Substitutions in a minibinder against a Hoeflea response regulator receiver domain

Target, a response regulator receiver domain protein from Hoeflea: MLNLLLIDDDPNQHKILSCFLRKKYGADADFTSALDLDEALAHLAGQSFDVIFLDNRLPPYSDFTETIGGIVDISPDSDIYLISADRDKVSLNLCKSHGIVEMIDKFELREAVSEGLLG

Starting minibinder, 71 residues: MSEEAKERLEYLEAMLLEIANRFRYYKENGLKVVVRESDREIVDEYIQMNKKYGFDIPEEFEEAIEIYENN

Structure prediction before any mutation:
Amino acid sequence: MLNLLLIDDDPNQHKILSCFLRKKYGADADFTSALDLDEALAHLAGQSFDVIFLDNRLPPYSDFTETIGGIVDISPDSDIYLISADRDKVSLNLCKSHGIVEMIDKFELREAVSEGLLG
Amino acid sequence: MSEEAKERLEYLEAMLLEIANRFRYYKENGLKVVVRESDREIVDEYIQMNKKYGFDIPEEFEEAIEIYENN
Repeated sequence: MLNLLLIDDDPNQHKILSCFLRKKYGADADFTSALDLDEALAHLAGQSFDVIFLDNRLPPYSDFTETIGGIVDISPDSDIYLISADRDKVSLNLCKSHGIVEMIDKFELREAVSEGLLG
Repeated sequence: MSEEAKERLEYLEAMLLEIANRFRYYKENGLKVVVRESDREIVDEYIQMNKKYGFDIPEEFEEAIEIYENN
């Protein structure tokens, strides 16, 4: 069972990813949605996740540097991926210094999962 | 429409939503639209289902299909 958390303020992204994960993994993946940081922290307080997808843009915050610290503090065993539509403005070195495994282009996420990002 | 077809359509609509968002992003930022092989599979099947079942196509999907057909 792969436990996933998506943190993204856009409901469409949750619909896209949940439908794709259901098709690819069925009962072998469990998908949880958070539309803002408060929801994400509530979920993280109540369960652990193998994978966390954190959108770089998460209002009211400017970027992941304002959100990542609280997430990492309560998810030490999770693989955290940063999702961004604007990859040229995100430093990979900065991501890794904050404990993010990798930055993924929002528009490449479905293909990355198809190619085995999550197994 | 059968339950299997409804489920397949829901999947196609979710994938087409990703395609439409991506095409709009490219156009709004003056980038060349890139059509992937997986995009062609999704859009072609969606069009076939529309021909078979005759449902209304949302405007955002009509825009994506038009971009697809011109690229």

The site on the target combines nonpolar side chains (Ile16, Cys19, Phe20, Ala85 and Phe107) with basic ones (Lys15, Arg22, Lys23, Lys106 and Arg110). It also includes the polar Asn12 and Gln13 and the acidic Asp10 and Glu108. The binder meets this surface mainly with its first helix.

Every structure and outcome here comes from computation, with no binding measured. Each variant is made from, and compared with, the best design so far, called the template. All substitutions are in the binder.

1. Binder Arg22, in the first helix, rests on target Phe107 and lies near the like charge of target Arg110. What does R22M do?

Result: It is predicted to be neutral, and the template stays. Methionine keeps the Phe107 contact without the repulsion, which suggests that this position does not need a charge.

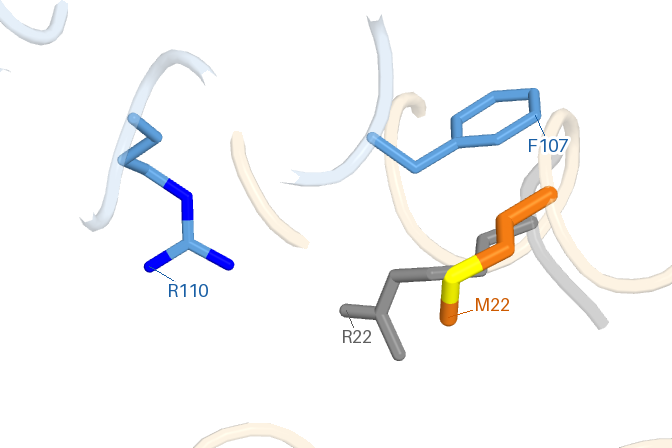
R22M beside target Phe107 and Arg110, with the old side chain gray, the new one orange and target residues blue. Each close-up shows one of several predicted models, with close polar atoms joined by dashes; the text goes by what most predictions agree on, which may be fewer bonds.

2. Binder Met15, also in the first helix, lies against target Ile16, Phe20 and Arg110. How does M15R fare?

Result: The variant scores about level with the template and is not kept. Arginine still reaches Phe20 and Arg110 but leaves Ile16 and brings like charges together. New contacts elsewhere, including binder Ala14 with target Phe20, may offset the cost.

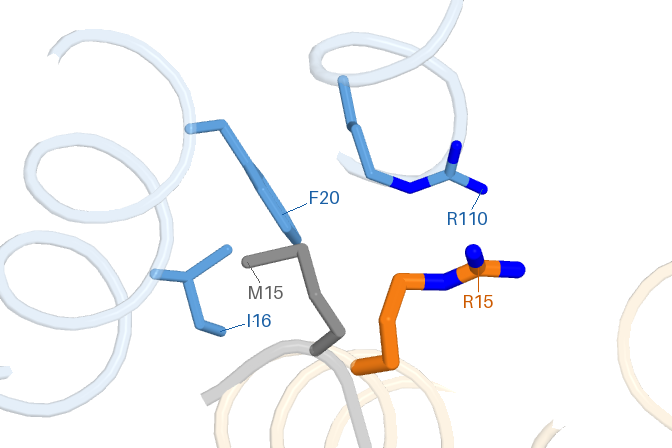
M15R with target Ile16, Phe20 and Arg110.

3. What happens when R22W puts tryptophan in place of the binder arginine that touches target Phe107?

Result: The predicted loss is large, and the variant is dropped. It has no reliable placement on the target, so contacts cannot explain the outcome. A broad, rigid ring may fit poorly where arginine and methionine can bend.

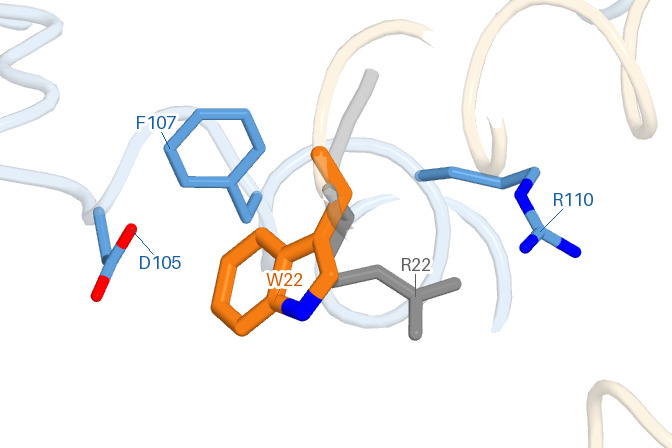
R22W with target Asp105, Phe107 and Arg110.

4. Binder Ala14 in the first helix touches target Cys19, while binder Asp39 in the second forms a salt bridge with target Arg110. What follows from A14K with D39A?

Result: The pair scores far below the template and is discarded. No convincing complex emerges. Lysine may crowd the interface, or removing the acid may matter, but the two effects cannot be separated.

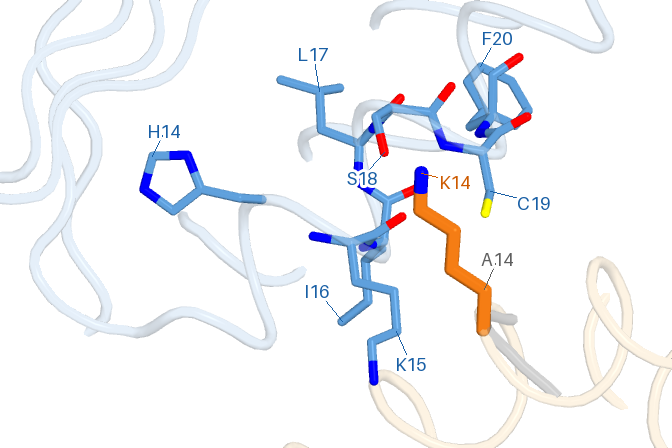
A14K, with the variant laid onto the earlier design's pose, near target Lys15, Ile16, Cys19 and Phe20.

5. How does A14D alone, an acid replacing the binder methyl group against target Cys19, affect the design?

Result: It is predicted to be strongly deleterious, so alanine stays. The binding arrangement is again uncertain. Both variants with a larger, charged residue here fare badly, consistent with a snug, nonpolar spot.

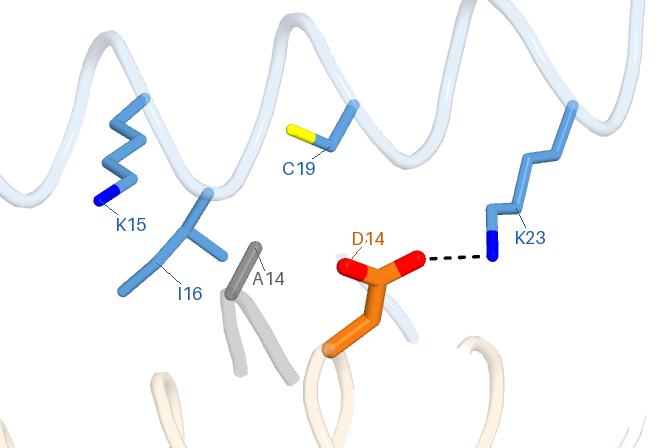
A14D with target Lys15, Ile16, Cys19 and Lys23.

6. Binder Tyr11, in the first helix, leans on target Phe20 and Lys23. What is the effect of Y11E?

Result: This is a predicted gain, and the variant becomes the template. Glutamate retains both contacts and adds a salt bridge to Lys23. Binder Ala14, Leu17 and Glu18 gain packing, although binder Asp39 loses its bridge to target Arg110. A polar partner for the lysine probably helps.

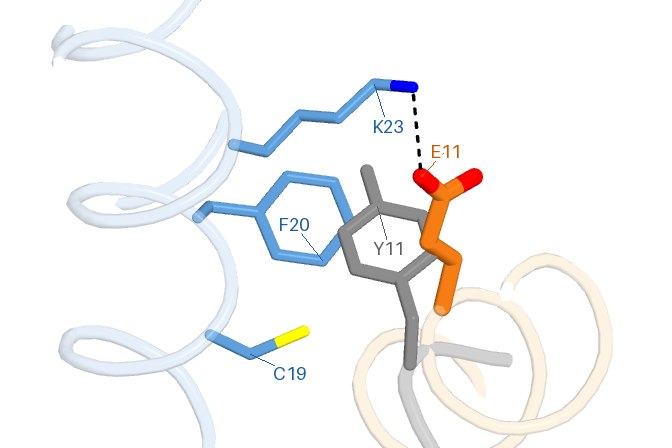
Y11E with target Cys19, Phe20 and Lys23.

7. Binder Glu18, in the first helix, touches target Ile16 and Arg110 and pairs with the charge of the latter. How does E18I compare?

Result: It scores far below the template, which is retained. Isoleucine touches both residues but cannot form the salt bridge, and binder Glu11 loses contact with target Phe20. Nonpolar contact apparently cannot replace the charge pair.

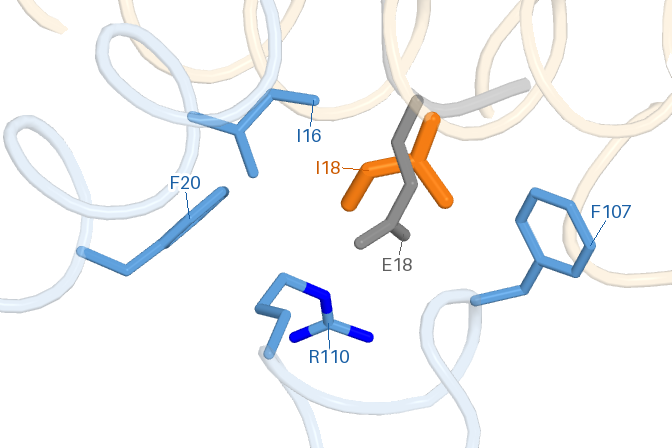
E18I with target Ile16, Phe20, Phe107 and Arg110.

8. Binder Glu11 contacts target Phe20 and forms a salt bridge with target Lys23. What does E11Q, from acid to amide, change?

Result: The substitution is predicted to be neutral and is not adopted. Glutamine touches both residues and hydrogen bonds to Lys23. Length and a polar tip therefore seem more important here than a full charge.

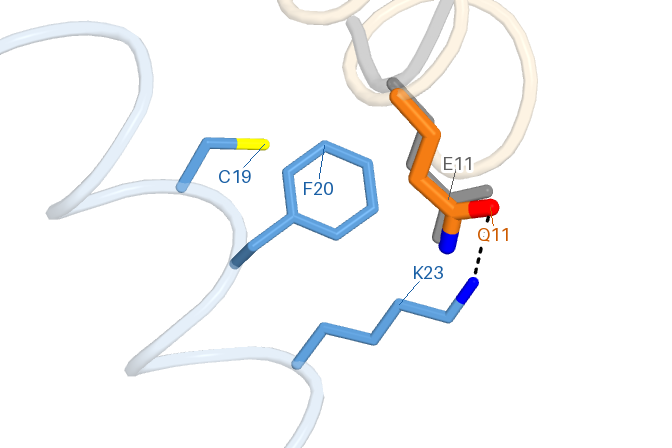
E11Q with target Cys19, Phe20 and Lys23.

9. Binder Asn21, further along the first helix, hydrogen bonds to target Asp10. How does N21D turn out?

Result: A predicted loss leaves the template unchanged. Aspartate gains a hydrogen bond to target Gln13 and a salt bridge to target Lys106, but sits near the negative Asp10. That repulsion, along with packing lost by binder Glu11, Ala14 and Met15, may outweigh the new bonds.

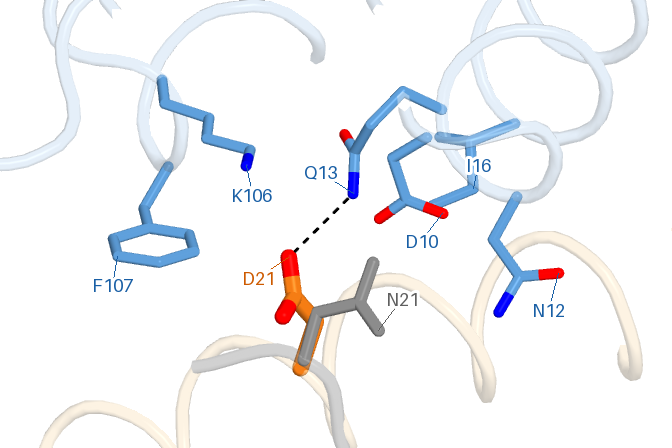
N21D with target Asp10, Gln13 and Lys106.

10. What if N21L instead replaces that binder asparagine, the partner of target Asp10, with a nonpolar side chain?

Result: It is predicted to be beneficial and joins Y11E in the template. Leucine gives up the hydrogen bond and settles against target Asn12 and Gln13, while binder Glu10 takes over from Glu11 in bridging to target Lys23. Added packing and leucine's preference for helices are plausible reasons.

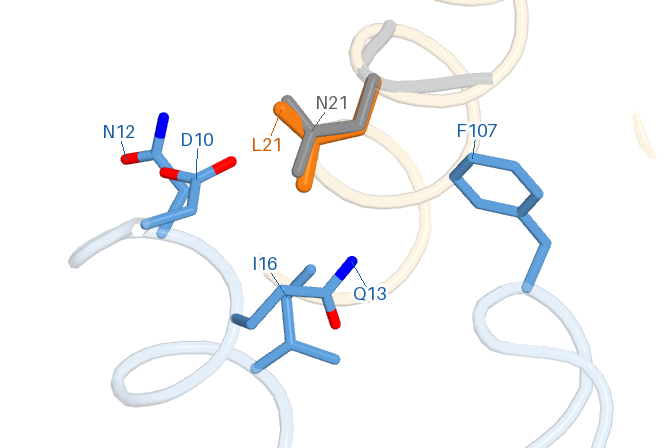
N21L with target Asp10, Asn12 and Gln13.

11. Binder Glu7, early in the first helix, has a backbone hydrogen bond with target Lys23, and binder Glu11 touches target Phe20 and Lys23. What comes of shortening both, with E7D and E11D?

Result: The variant shows a large predicted loss and is set aside. Asp7 only grazes Lys23, and Asp11 forms a salt bridge with it but leaves Phe20, as does binder Ala14. Reduced packing around Phe20 may be responsible, though neither substitution is tested alone.

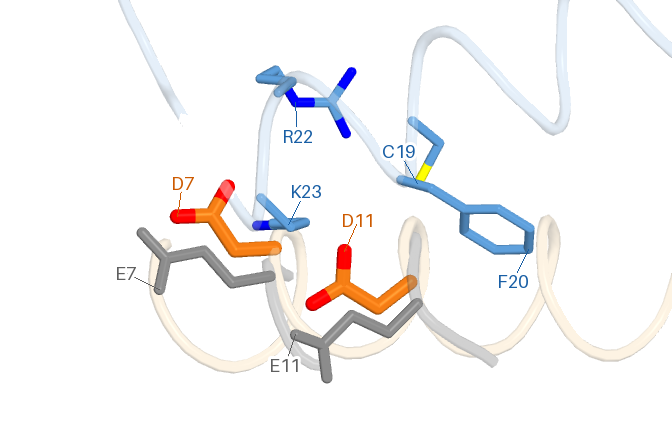
E11D and E7D with target Cys19, Phe20, Arg22 and Lys23.

12. Binder Glu13 sits in the first helix without a consistent target contact. Where does E13D rank?

Result: It scores about the same as the template and is not carried forward. Aspartate just brushes target Lys15, probably too marginal a contact to matter.

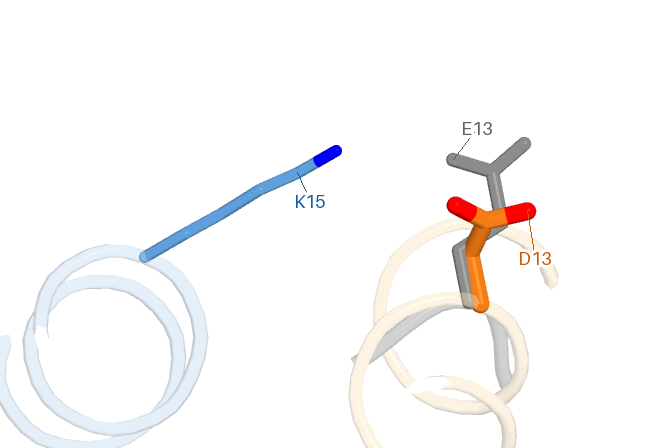
E13D with target Lys15.

13. Binder Glu4, near the start of the first helix, has no lasting contact with the target. What does E4A do?

Result: The change is predicted to be neutral, and Glu4 remains. Alanine finds no regular partner either, as expected for a position outside the interface.

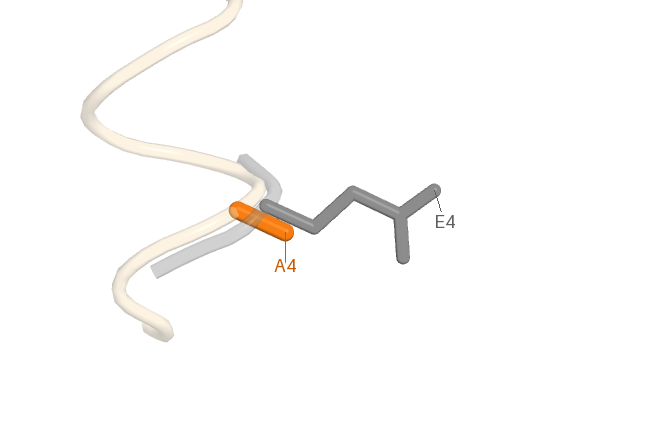
E4A, with no target residue close enough to be drawn.

14. Binder Glu7 makes a backbone hydrogen bond with target Lys23, and binder Arg22 rests on target Phe107. How do E7Q and R22V fare together?

Result: They are predicted to be deleterious, and neither is kept. Valine still meets Phe107, but Gln7 has no stable contact, and binder Arg8 comes near the like charge of Lys23. Either the lost bond or valine's short, branched shape could contribute.

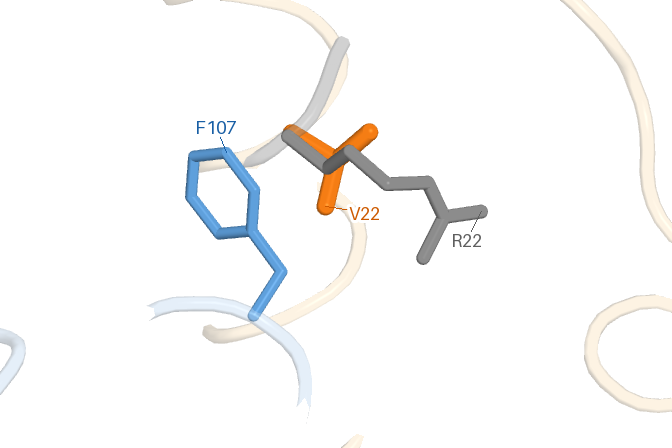
R22V with target Phe107.

15. What is the outcome when R22F swaps the binder arginine beside target Phe107 for phenylalanine?

Result: The variant falls far below the template and is rejected. The ring still touches Phe107, so the contacts do not explain the drop. Taken with R22W and R22M, it suggests that this position accepts flexible chains more readily than aromatic rings.

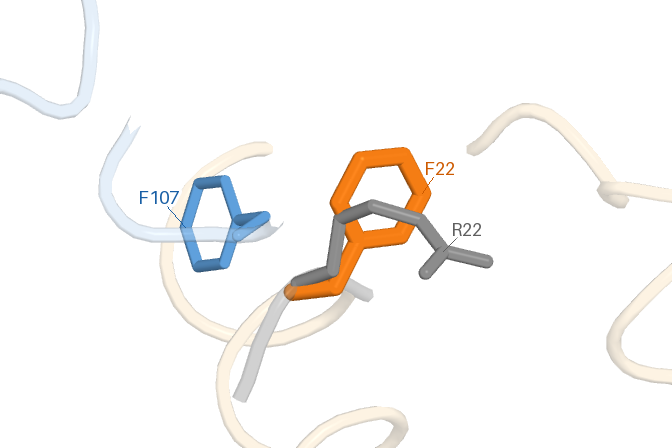
R22F with target Phe107.

16. Binder Glu11 lies against target Phe20 and Lys23, while binder Tyr25, late in the first helix, meets target Ala85 and Phe107. What do E11F and Y25L do together?

Result: The combination is predicted to be strongly deleterious, and the template stands. Phe11 touches target Cys19 and Lys23 but not Phe20, and Leu25 keeps Phe107 but not Ala85. Losing the polar tip at 11 or the reach at 25 could each be costly.

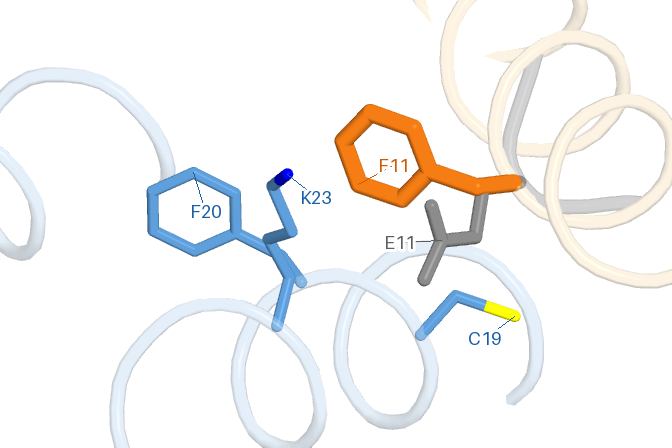
E11F, with the old binder laid onto the new pose, near target Cys19, Phe20 and Lys23.

17. Binder Glu7 has its backbone hydrogen bond with target Lys23, whereas binder Glu60, in the third helix, has no regular target partner. How does E7D with E60M compare?

Result: It scores above the template, and both substitutions are carried forward. Asp7 preserves the hydrogen bond, Met60 only skims target Asn12, and binder Leu21 loses contact with target Gln13. These small shifts do not explain the predicted gain or assign it to either substitution. Since E7D is tolerated here, E11D looks the likelier problem in variant 11.

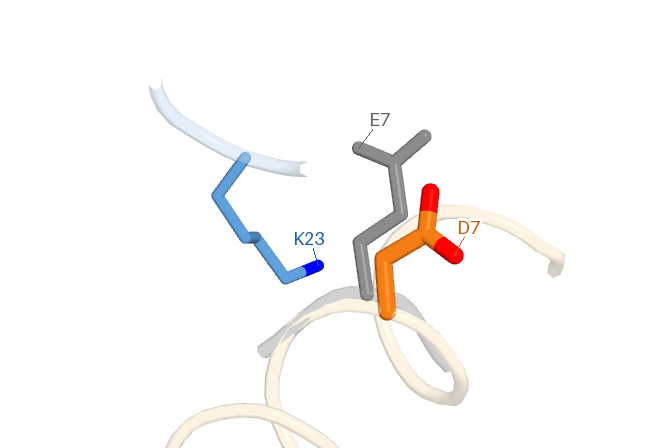
E7D with target Lys23.

18. Binder Glu18 now touches target Ile16, Phe107 and Arg110, with a salt bridge to the last. What does E18N bring?

Result: It brings a predicted loss, so glutamate stays. The shorter, uncharged asparagine keeps only Ile16, and binder Glu11 and Leu21 also lose packing. Polarity alone seems insufficient without glutamate's reach and charge.

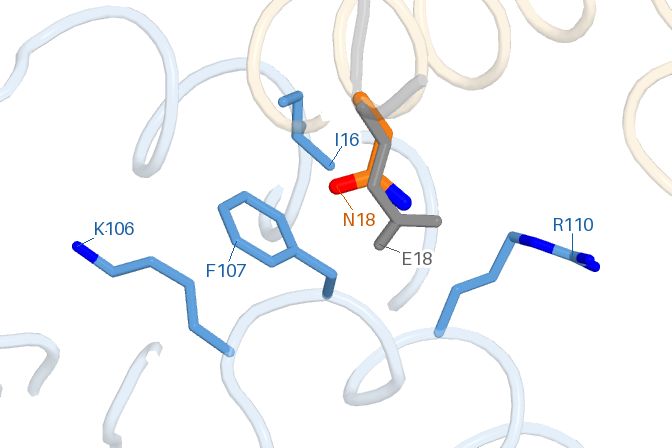
E18N with target Ile16, Lys106, Phe107 and Arg110.

19. Binder Glu18 pairs with target Arg110, and binder Leu21 rests on target Asn12. What happens with E18I and L21R combined?

Result: The predicted loss is large, and the template is unchanged. Ile18 lacks the salt bridge and the contact with target Phe107. Arg21 bridges to target Asp10, hydrogen bonds to target Gln13 and touches target Ile16, but approaches the positive target Lys106. E18I was already strongly deleterious alone, so it may account for the outcome, leaving the effect of L21R uncertain.

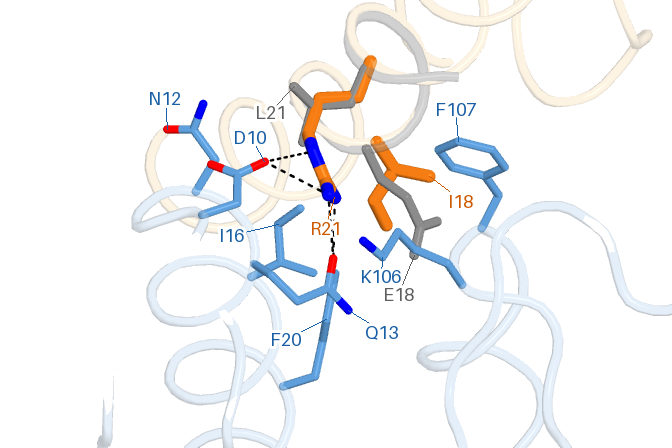
L21R and E18I with target Asp10, Gln13, Ile16, Lys106 and Phe107.

The best design is variant 17, which carries E7D, Y11E, N21L and E60M. It scores far above the starting design, and its interface is predicted with confidence.

Final sequence: MSEEAKDRLEELEAMLLEIALRFRYYKENGLKVVVRESDREIVDEYIQMNKKYGFDIPEMFEEAIEIYENN

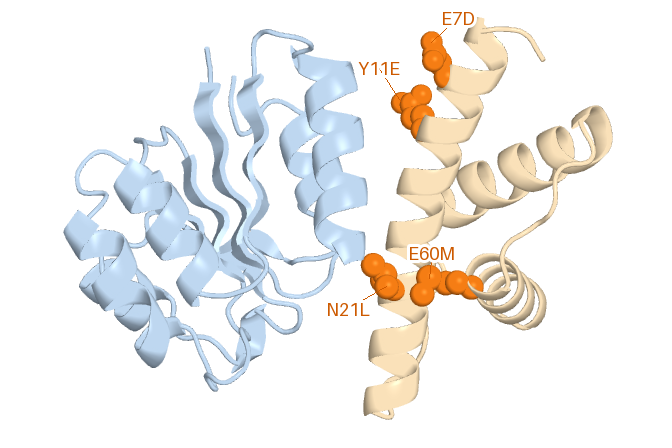
The whole final complex, with the target pale blue, the binder pale orange and the side chains that differ from the start as orange spheres.

Against this target, the predictions favor a helix that covers the nonpolar patch and offers polar partners to the basic residues around it. At binder position 18 they favor glutamate, which pairs with target Arg110 while touching target Ile16 and Phe107. At 11, glutamate or glutamine spans target Phe20 and Lys23. Alanine suits position 14, against target Cys19 and Phe20, and leucine suits 21, against target Asn12. Position 22 does best with flexible arginine or methionine beside target Phe107, and 15 accepts the same two.

The best design also keeps binder Tyr25 on target Ala85 and Phe107, binder Leu17 on target Asn12 and Ile16, and salt bridges from binder Glu10 and Arg36 to target Arg22 and Glu108, respectively. None of these positions is varied alone, and binder Asp7 and Met60 are favored only as a pair.

The predictions disfavor larger, charged residues at binder position 14, removal of the acid at 18, aspartate at 21 and aromatic rings at 22. Aspartate or phenylalanine at 11 is also suspect, though that evidence comes only from paired substitutions.